The binder covers a patch of a bacterial DUF5615 domain-containing protein where an exposed strand edge, rich in basic residues, lies beside a helical stretch with both hydrophobic and charged side chains.

Target sequence: MRWLLDQGVPRSASALLKDWSEDAIHVGDIGMAAASDRAIIEHAILEDRIIVTLDADFHSLIATSGAAGPTVIRIREEGLKGDAVAELVLRIARRFPVDLEAGCLATYSNGKVRLRGLPLG

The starting design is a 68-residue minibinder with two helices, joined by a long connector that includes a short strand.

Starting sequence: QLSIRERMRIIRIILRILRRLIRAIFPDRDVDLDSDEGEAFSPMYRFLARIYQALKRELEALEREEQQ

Computed backbone of the complex, before any changes:
């Protein structure tokens, strides 16, 4: 799986994922730190990457577009350090590889993952 | 006999069909991430995931070859 970490996610999370042999980049690594959510979605589609984010805007944009991707993982926990984020991403990836590869909106909150397959409806 | 581009096109079609099949078999769900840690998924889930991931890897390899 290939990862694209949004601006709100610690850069150390992408560094740790790379150390663990994952293909991960952070938007700051590719000059997209100030890019719009739509530009980030277009980049993820082009590069076949799963978006990791802390905010709801990606879920809203993709849900209303009728798109079958990209997959987005939203982490609804505040104050997570990069190591906790990197570990969480891998735990979700190990548990739901088919859903993540097939296209879904995933939301992590308080120990639980909500999965909704794309396109919605 | 098939070109790199033709093989890539066929793989993309198969990946689209697999996505629709996986969606139809595995419904939306809410999961406690800690409750079933380490348990195997169903054999069908794991089988489809292996096929999907193998085709994705083949497509990525072909994309690299085309750009060389």
């Amino acid at each position: 799986m290939r990862w694209l970490l949004d601006q709100g996610v610690p850069r150390s999370a992408s560094a740790l994922l790379k150390d663990w042999s994952e293909d991960a980049i952070h938007v700051g690594d590719i000059g997209m730190a100030a890019a719009s959510d739509r530009a980030i979605i277009e980049h993820a589609i082009l590069e076949d990457r799963i978006i990791v984010t802390l905010d709801a805007d990606f879920h809203s944009l993709i849900a209303t577009s009728g798109a079958a991707g990209p997959t987005v993982i939203r982490i609804r926990e505040e104050g997570l350090k990069g190591d906790a984020v990197a570990e969480l991403v891998l735990r979700i990836a190990r548990r739901f590889p088919v859903d993540l590869e097939a296209g879904c909106l995933a939301t992590y909150s308080n120990g639980k993952v909500r999965l909704r397959g794309l396109p919605l409806g | 006999q098939l070109s790199i581009r033709e093989r890539m096109r066929i793989i993309r079609i198969i990946l689209r069909i697999l996505r629709r099949l996986i969606r139809a078999i595995f419904p939306d769900r809410d999961v406690d991430l800690d409750s079933d840690e380490g348990e195997a998924f169903s054999p069908m889930y794991r089988f489809l995931a292996r096929i999907y991931q193998a085709l994705k890897r083949e497509l990525e390899a072909l994309e690299r070859e085309e750009q060389q």

The binder's strand pairs with the backbone of target Val113 and Leu115, while its helices rest around target Val98 and Ala102. All structures and binding outcomes here come from prediction, not measurement. Each variant is built on the running best and compared with it.

## Variant 1

Problem: Would ordering R23F, L33M and D34E give me a better binder?

Solution: No, it is predicted to be probably worse. In the starting design, binder Arg23 hydrogen-bonds to the target backbone at Ala102, Gly103 and Leu118. Binder Leu33 nestles against target Tyr108 and its neighbours, and binder Asp34 pairs with target Arg91. The variant cannot be placed reliably, so its new contacts are unknown. The start remains the running best.

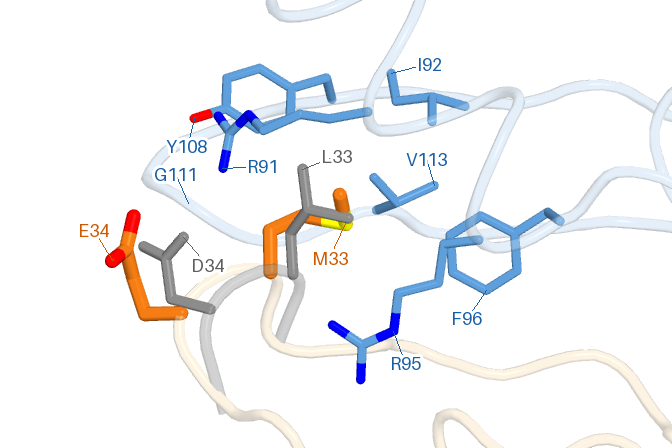
L33M and D34E near target Arg91 and Tyr108, with old side chains gray, new ones orange and target residues blue. Here and below, any dashes link polar atoms that lie close in one sampled model; the text counts only contacts that most of the models share.

## Variant 2

Problem: Could you tell me whether D28P, E37D, F41Y and Y45A improve affinity?

Solution: No, predicted affinity is about steady. Shrinking binder Tyr45 removes its hydrogen bond to target Asp99, but the new Tyr41 supplies one and lies along target Phe96 through Asp99. Binder Pro28 loses a bond to target Gly117, and Asp37 makes no lasting contact. Gains and losses may cancel, and the changes are not kept.

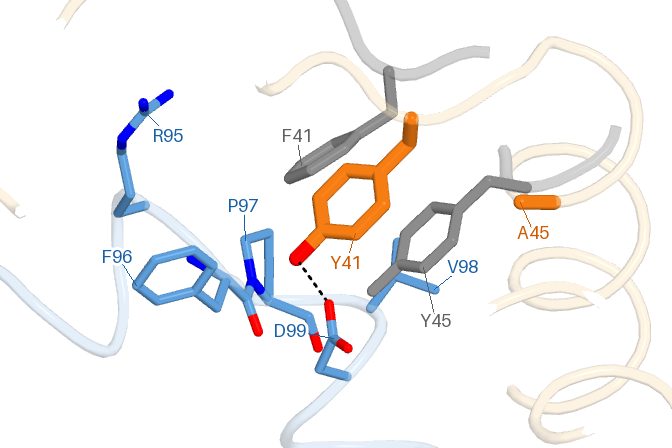
F41Y and Y45A near target Phe96, Val98 and Asp99, with the old binder laid onto the new pose.

## Variant 3

Problem: Are F26S and D30E expected to increase affinity?

Solution: Yes, an increase is expected. Binder Phe26 has no stable target contact, and the serine replacing it only grazes target Asp99. The longer Glu30 lies against target Lys112 and Arg114, while the salt bridge to target Arg116 passes from binder position 30 to Asp28. The acids may fit this basic strand better, though neither change is tested alone. Both carry forward.

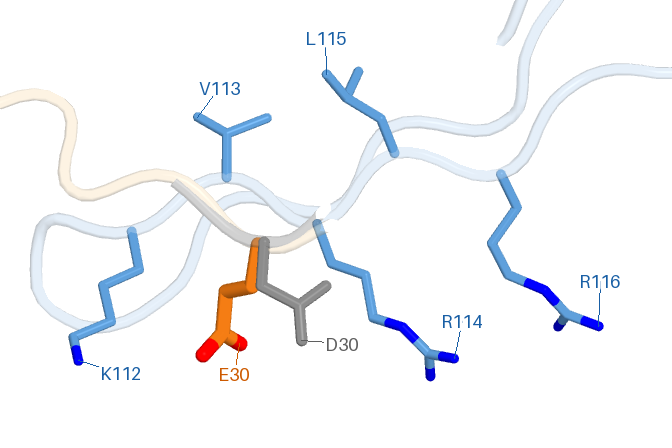
D30E beside target Lys112, Arg114 and Arg116.

## Variant 4

Problem: For D28E, G38E and F41Y, in which direction does binding move?

Solution: Upward: predicted binding improves. Binder Glu28 stays against target Arg116 but moves its salt bridge to target Arg114, plausibly thanks to its extra reach. Binder Glu38 has no settled partner in this model, and Tyr41 only brushes the target, so the contacts explain the gain incompletely. This becomes the running best.

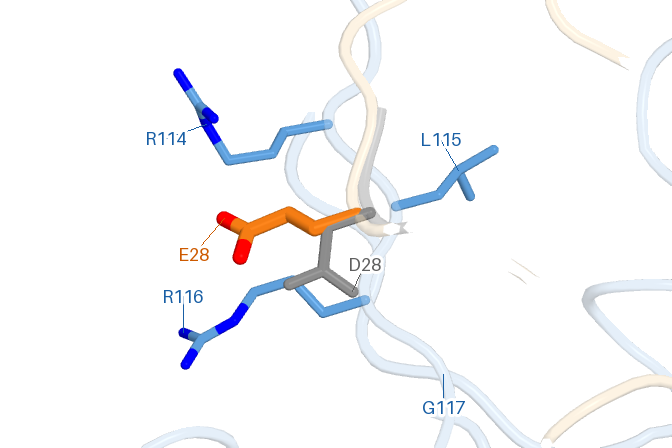
D28E beside target Arg114 and Arg116.

## Variant 5

Problem: Do I25V, D32G and Y45F make this a weaker binder?

Solution: Not weaker; it is predicted to be stronger. At binder position 45, phenylalanine trades a hydrogen bond to target Asp99 for packing against Val98 and Asp99, which may suit the hydrophobic valine. Binder Gly32 loses a backbone hydrogen bond to target Arg95, and position 25 stays off the interface. The credit cannot be divided, and all three changes are kept.

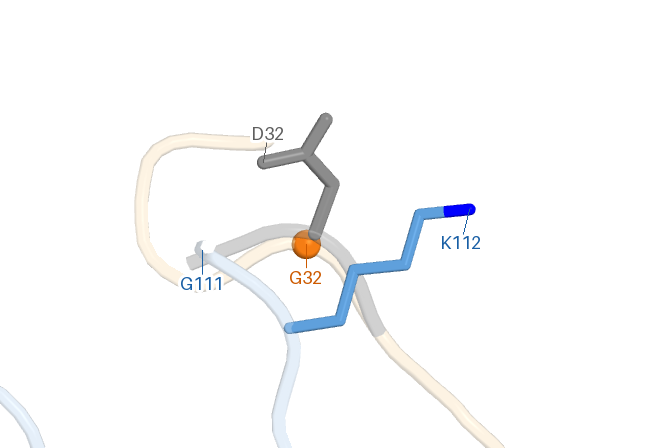
D32G next to target Gly111 and Lys112.

## Variant 6

Problem: What do R23Q, Y41I and F45I do to the strength of the complex?

Solution: They weaken it greatly in the prediction. Binder Gln23 preserves arginine's hydrogen bonds to the target backbone, but neither isoleucine holds on to the target. In the running best, binder Tyr41 hydrogen-bonds to target Asp99 and Phe45 covers target Val98. Losing the reach of those rings is a plausible cause, and the variant is set aside.

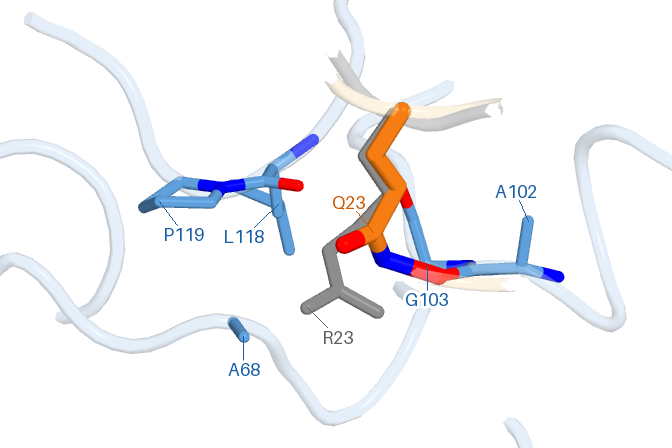
R23Q among target Ala102, Gly103 and Leu118.

## Variant 7

Problem: Would E30D, L33E, D34E and Y52R give me a better binder than I have now?

Solution: No, a far worse one is predicted, with no dependable bound structure. L33E puts a charge where leucine sits against target Ile92 and Tyr108, and Y52R removes a ring that leans on and hydrogen-bonds to target Glu101. The other changes resize acids facing target Lys112 and Arg91. Lost packing may be to blame, and nothing is kept.

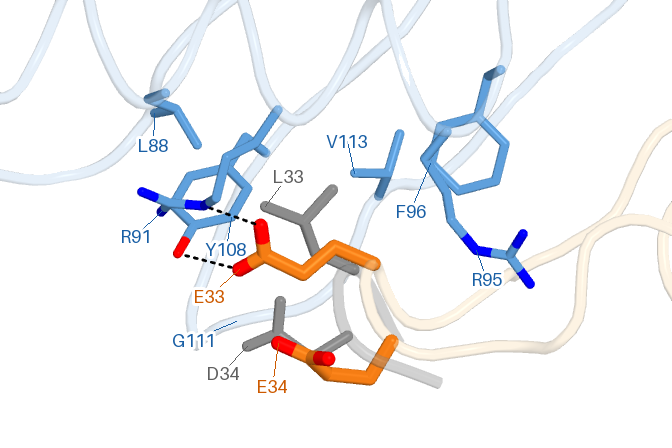
L33E and D34E near target Arg91, Arg95 and Tyr108.

## Variant 8

Problem: Can you say whether E28P and L33P improve affinity?

Solution: No, computed affinity drops sharply. Proline has no backbone NH, and binder Pro33 loses leucine's backbone bond to target Gly111, along with its contacts to Arg91, Ile92 and Arg95. Binder Pro28 gives up the salt bridge to target Arg114. Since variant 2 tolerates Pro28, suspicion falls more on position 33. The running best stands.

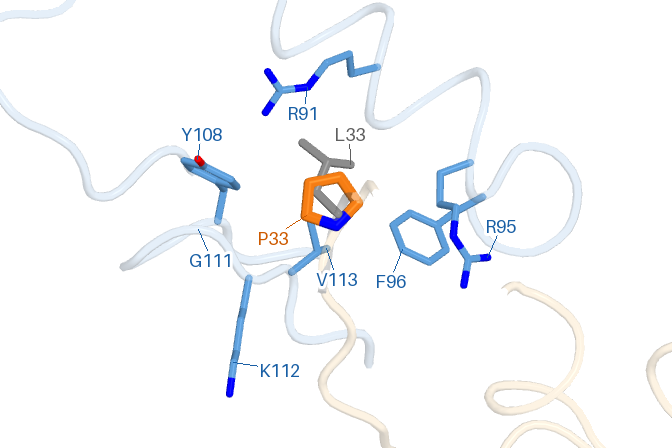
L33P near target Tyr108, Gly111 and Val113.

## Variant 9

Problem: Should we expect R29G and F45R to raise affinity?

Solution: No; a large decrease is expected. Binder Arg29 forms a salt bridge with target Asp99 and pairs with the backbone of target Leu115, and glycine does neither. The new Arg45 takes over the salt bridge, but binder Ile22 loses its hold on target Val98 and Ala102. Replacing the charge pair apparently cannot make up for a loosened strand and lost packing. Both changes are dropped.

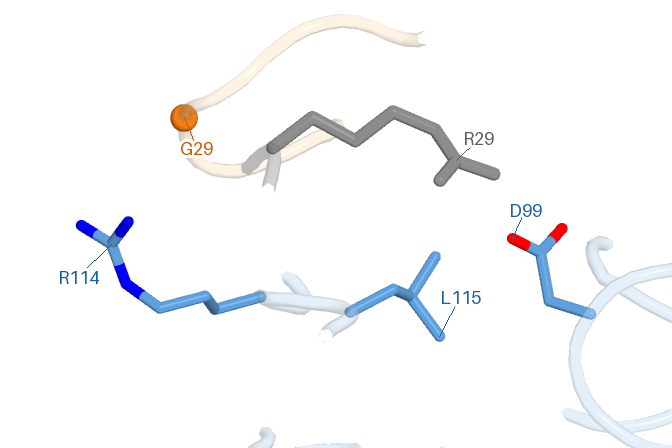
R29G beside target Asp99, Arg114 and Leu115.

## Variant 10

Problem: Which way does binding go with R23A, E30K and V31T?

Solution: Downward: predicted binding deteriorates greatly, and the variant has no trustworthy placement. Alanine cannot make the side-chain hydrogen bonds of binder Arg23. E30K brings a positive charge toward target Lys112, and V31T puts a hydroxyl where valine meets target Phe96. Any of these could hurt, and none is kept.

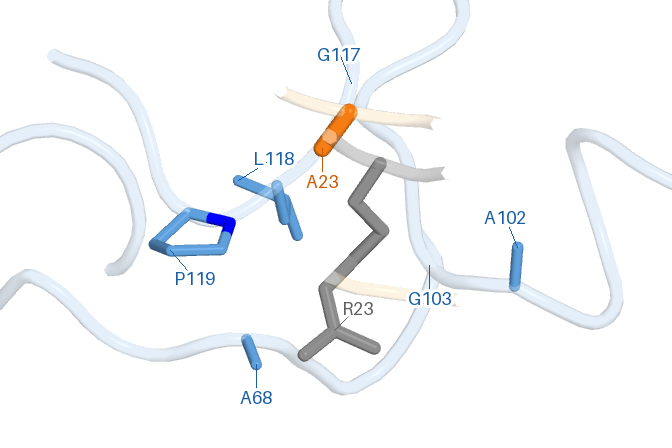
R23A near target Ala102, Gly103 and Leu118.

## Variant 11

Problem: I wonder whether Q1H, E37D, E39S and A40V make the binder weaker?

Solution: Not weaker; stronger, according to the prediction. Binder positions 1, 39 and 40 have no lasting target contact before or after, and Asp37 keeps the same backbone bond to target Arg95. Elsewhere, binder Ser26 gains a backbone bond with target Gly117, and binder Glu30 a salt bridge with target Arg114. The benefit may therefore be indirect. All four changes join the running best.

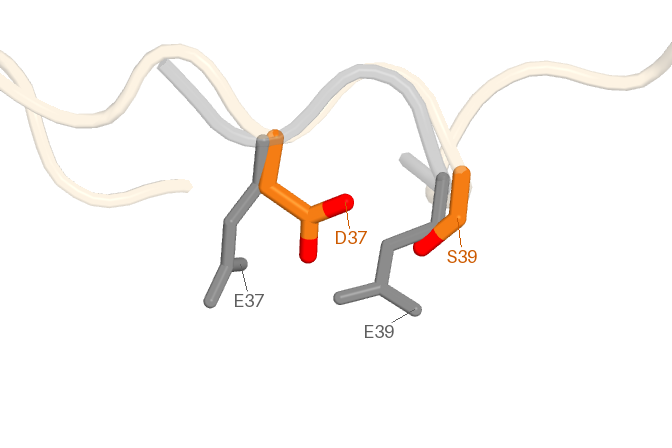
E37D and E39S, with no target residue near enough to draw.

## Variant 12

Problem: How do R23Y, E28D, E38P and K56Q affect the strength of the complex?

Solution: They are predicted to weaken it severely. In the running best, binder Glu28, Glu38 and Lys56 form salt bridges with target Arg114, Arg95 and Glu101, respectively. The variant shortens the first, removes the charge of the other two and replaces the hydrogen-bonding Arg23 with a ring. Its modelled position is too uncertain to show which matters most, and it is discarded.

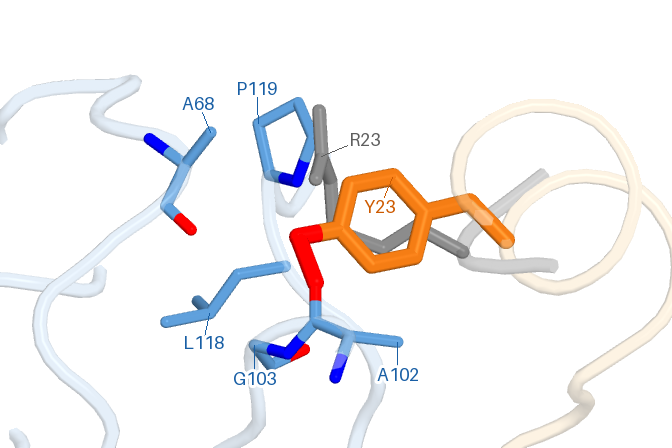
R23Y near target Ala102, Leu118 and Pro119.

## Variant 13

Problem: Would ordering R19Y, L33V and A49S get me a better binder?

Solution: No, the prediction is a much worse binder, without a clear docking arrangement. Binder Arg19 normally lies across target Glu101 and Ala102, where a rigid ring may fit poorly. Valine may fall short of leucine's reach to target Ile92 and Tyr108, and serine adds polarity against target Val98. The running best is unchanged.

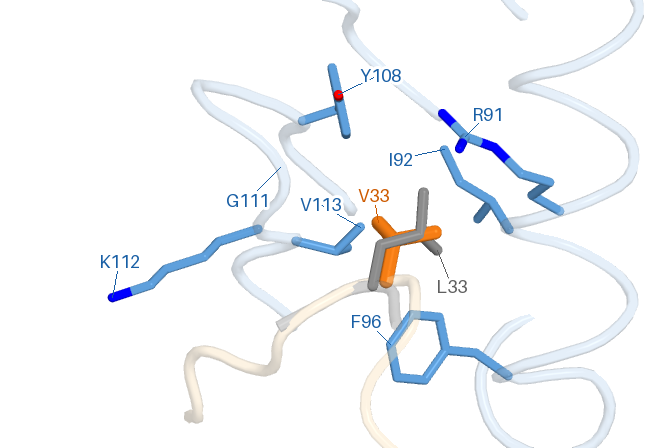
L33V near target Arg91, Ile92 and Tyr108.

## Variant 14

Problem: Could you tell me if R23G, R29Y and L33E improve affinity?

Solution: No, modelled affinity falls steeply. Binder Gly23 is left skimming target Leu118. Binder Tyr29 keeps the strand pairing but swaps the salt bridge with target Asp99 for a hydrogen bond. Binder Glu33 pairs with target Arg91, yet binder Asp34 loses that same partner, and leucine's contact with target Ile92 disappears. The new polar contacts seem a poor trade, and the changes are not kept.

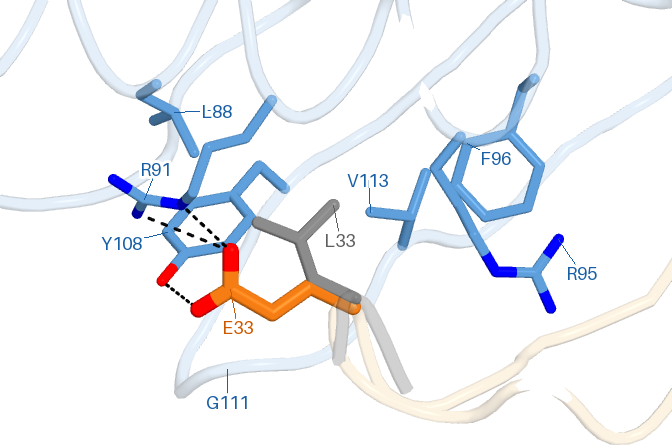
L33E beside target Arg91, Tyr108 and Gly111.

## Variant 15

Problem: Are R19Y, Y41E and Y52D expected to increase affinity?

Solution: No; a large decrease is expected. Binder Tyr41 and Tyr52 hydrogen-bond to target Asp99 and Glu101, and their replacements put negative charges beside those acids, suggesting repulsion. Binder Tyr19 does settle against target Val98 and Ala102, but binder Ile22 loses both. The running best stays.

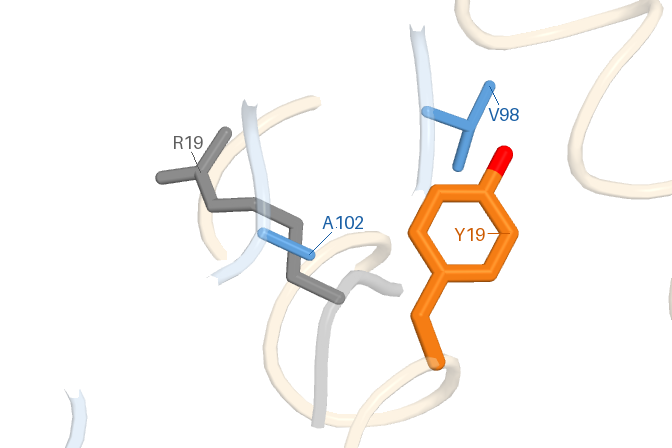
R19Y near target Val98 and Ala102, with the old binder laid onto the new pose.

## Variant 16

Problem: For R19I, R23F and V31L, what is the direction of any change in binding?

Solution: Downward, and by a lot in the prediction. No reliable complex emerges, so the explanation is tentative. Hydrophobic residues replace two binder arginines around target Ala102, removing the hydrogen-bond donors of the Arg23 side chain, and leucine may crowd the spot where binder Val31 meets target Phe96. None carries forward.

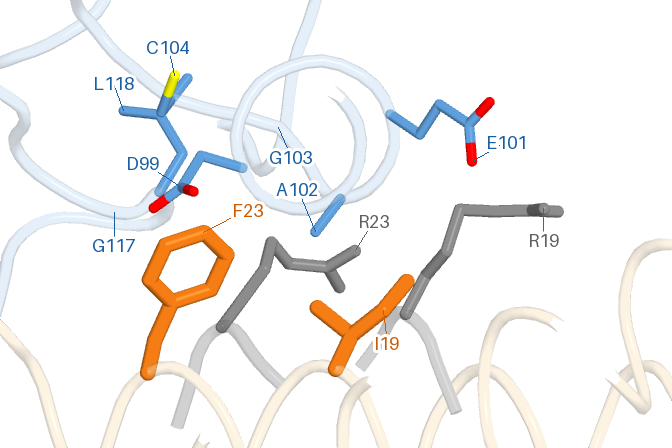
R23F and R19I near target Glu101, Ala102 and Leu118.

## Variant 17

Problem: Might R19Y, P27R, E28P and Q53L make this a weaker binder?

Solution: Yes, a far weaker one is predicted. E28P removes the acid paired with target Arg114, and P27R adds positive charge near that basic strand. The changes at binder Arg19 and Gln53 alter side chains resting on target Ala102 and Val98, respectively. With the variant's placement unresolved, the cause stays open, and the changes are dropped.

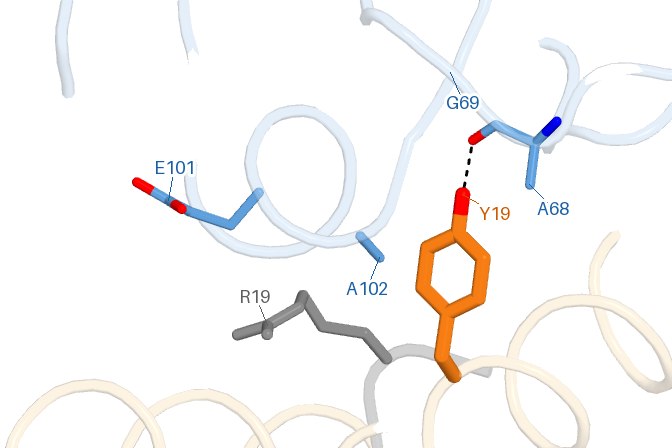
R19Y near target Glu101 and Ala102.

## The overall best

Variant 11 is the overall best, with a confidently modelled interface and far better predicted binding than the start. It carries Q1H, I25V, F26S, D28E, D30E, D32G, E37D, G38E, E39S, A40V, F41Y and Y45F.

Final sequence: HLSIRERMRIIRIILRILRRLIRAVSPEREVGLDSDDESVYSPMFRFLARIYQALKRELEALEREEQQ

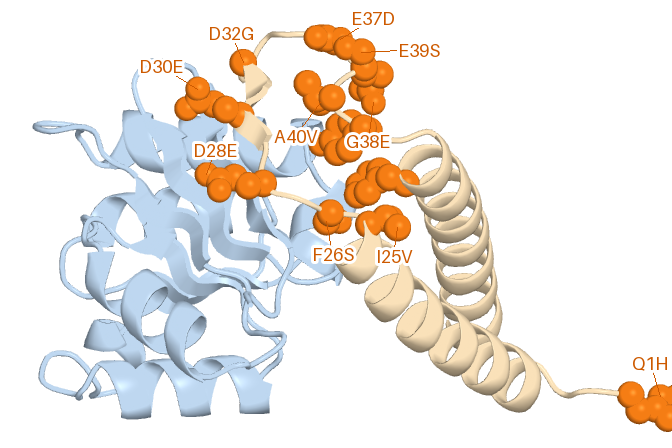
The whole final complex, with the target pale blue, the binder pale orange and side chains that differ from the start as orange spheres.

## What this target wants

Every variant combines several changes, so preferences at single positions are inferences.

The predictions favor a binder that pairs with the target's strand edge. The backbones of binder Ser26, Arg29, Val31 and Leu33 bond to target Gly117, Leu115, Val113 and Gly111, respectively. Side chains support that pairing: arginine at 29 for target Asp99, a compact hydrophobe at 31 for target Phe96, and leucine at 33 for target Ile92 and Tyr108.

They also favor matched charges, with binder glutamates at 28 and 30 facing target Arg114, acids at 34 and 38 facing target Arg91 and Arg95, and lysine at 56 facing target Glu101. Over target Val98, Asp99 and Glu101, they favor aromatic rings at binder positions 41, 45 and 52, with Ile22 and Ala49 adding nonpolar contact. Around target Ala102, they favor binder Arg19 for packing and Arg23 for hydrogen bonds to the backbone.

The predictions argue against acids at binder positions 41 and 52, positive charge beside the target's basic strand, and glycine at 29 or proline at 33, where backbone pairing is lost. No variant that replaces binder Arg19, Arg23, Arg29, Val31 or Leu33 comes out ahead, so they favor keeping those residues and making modest changes in and around the connector.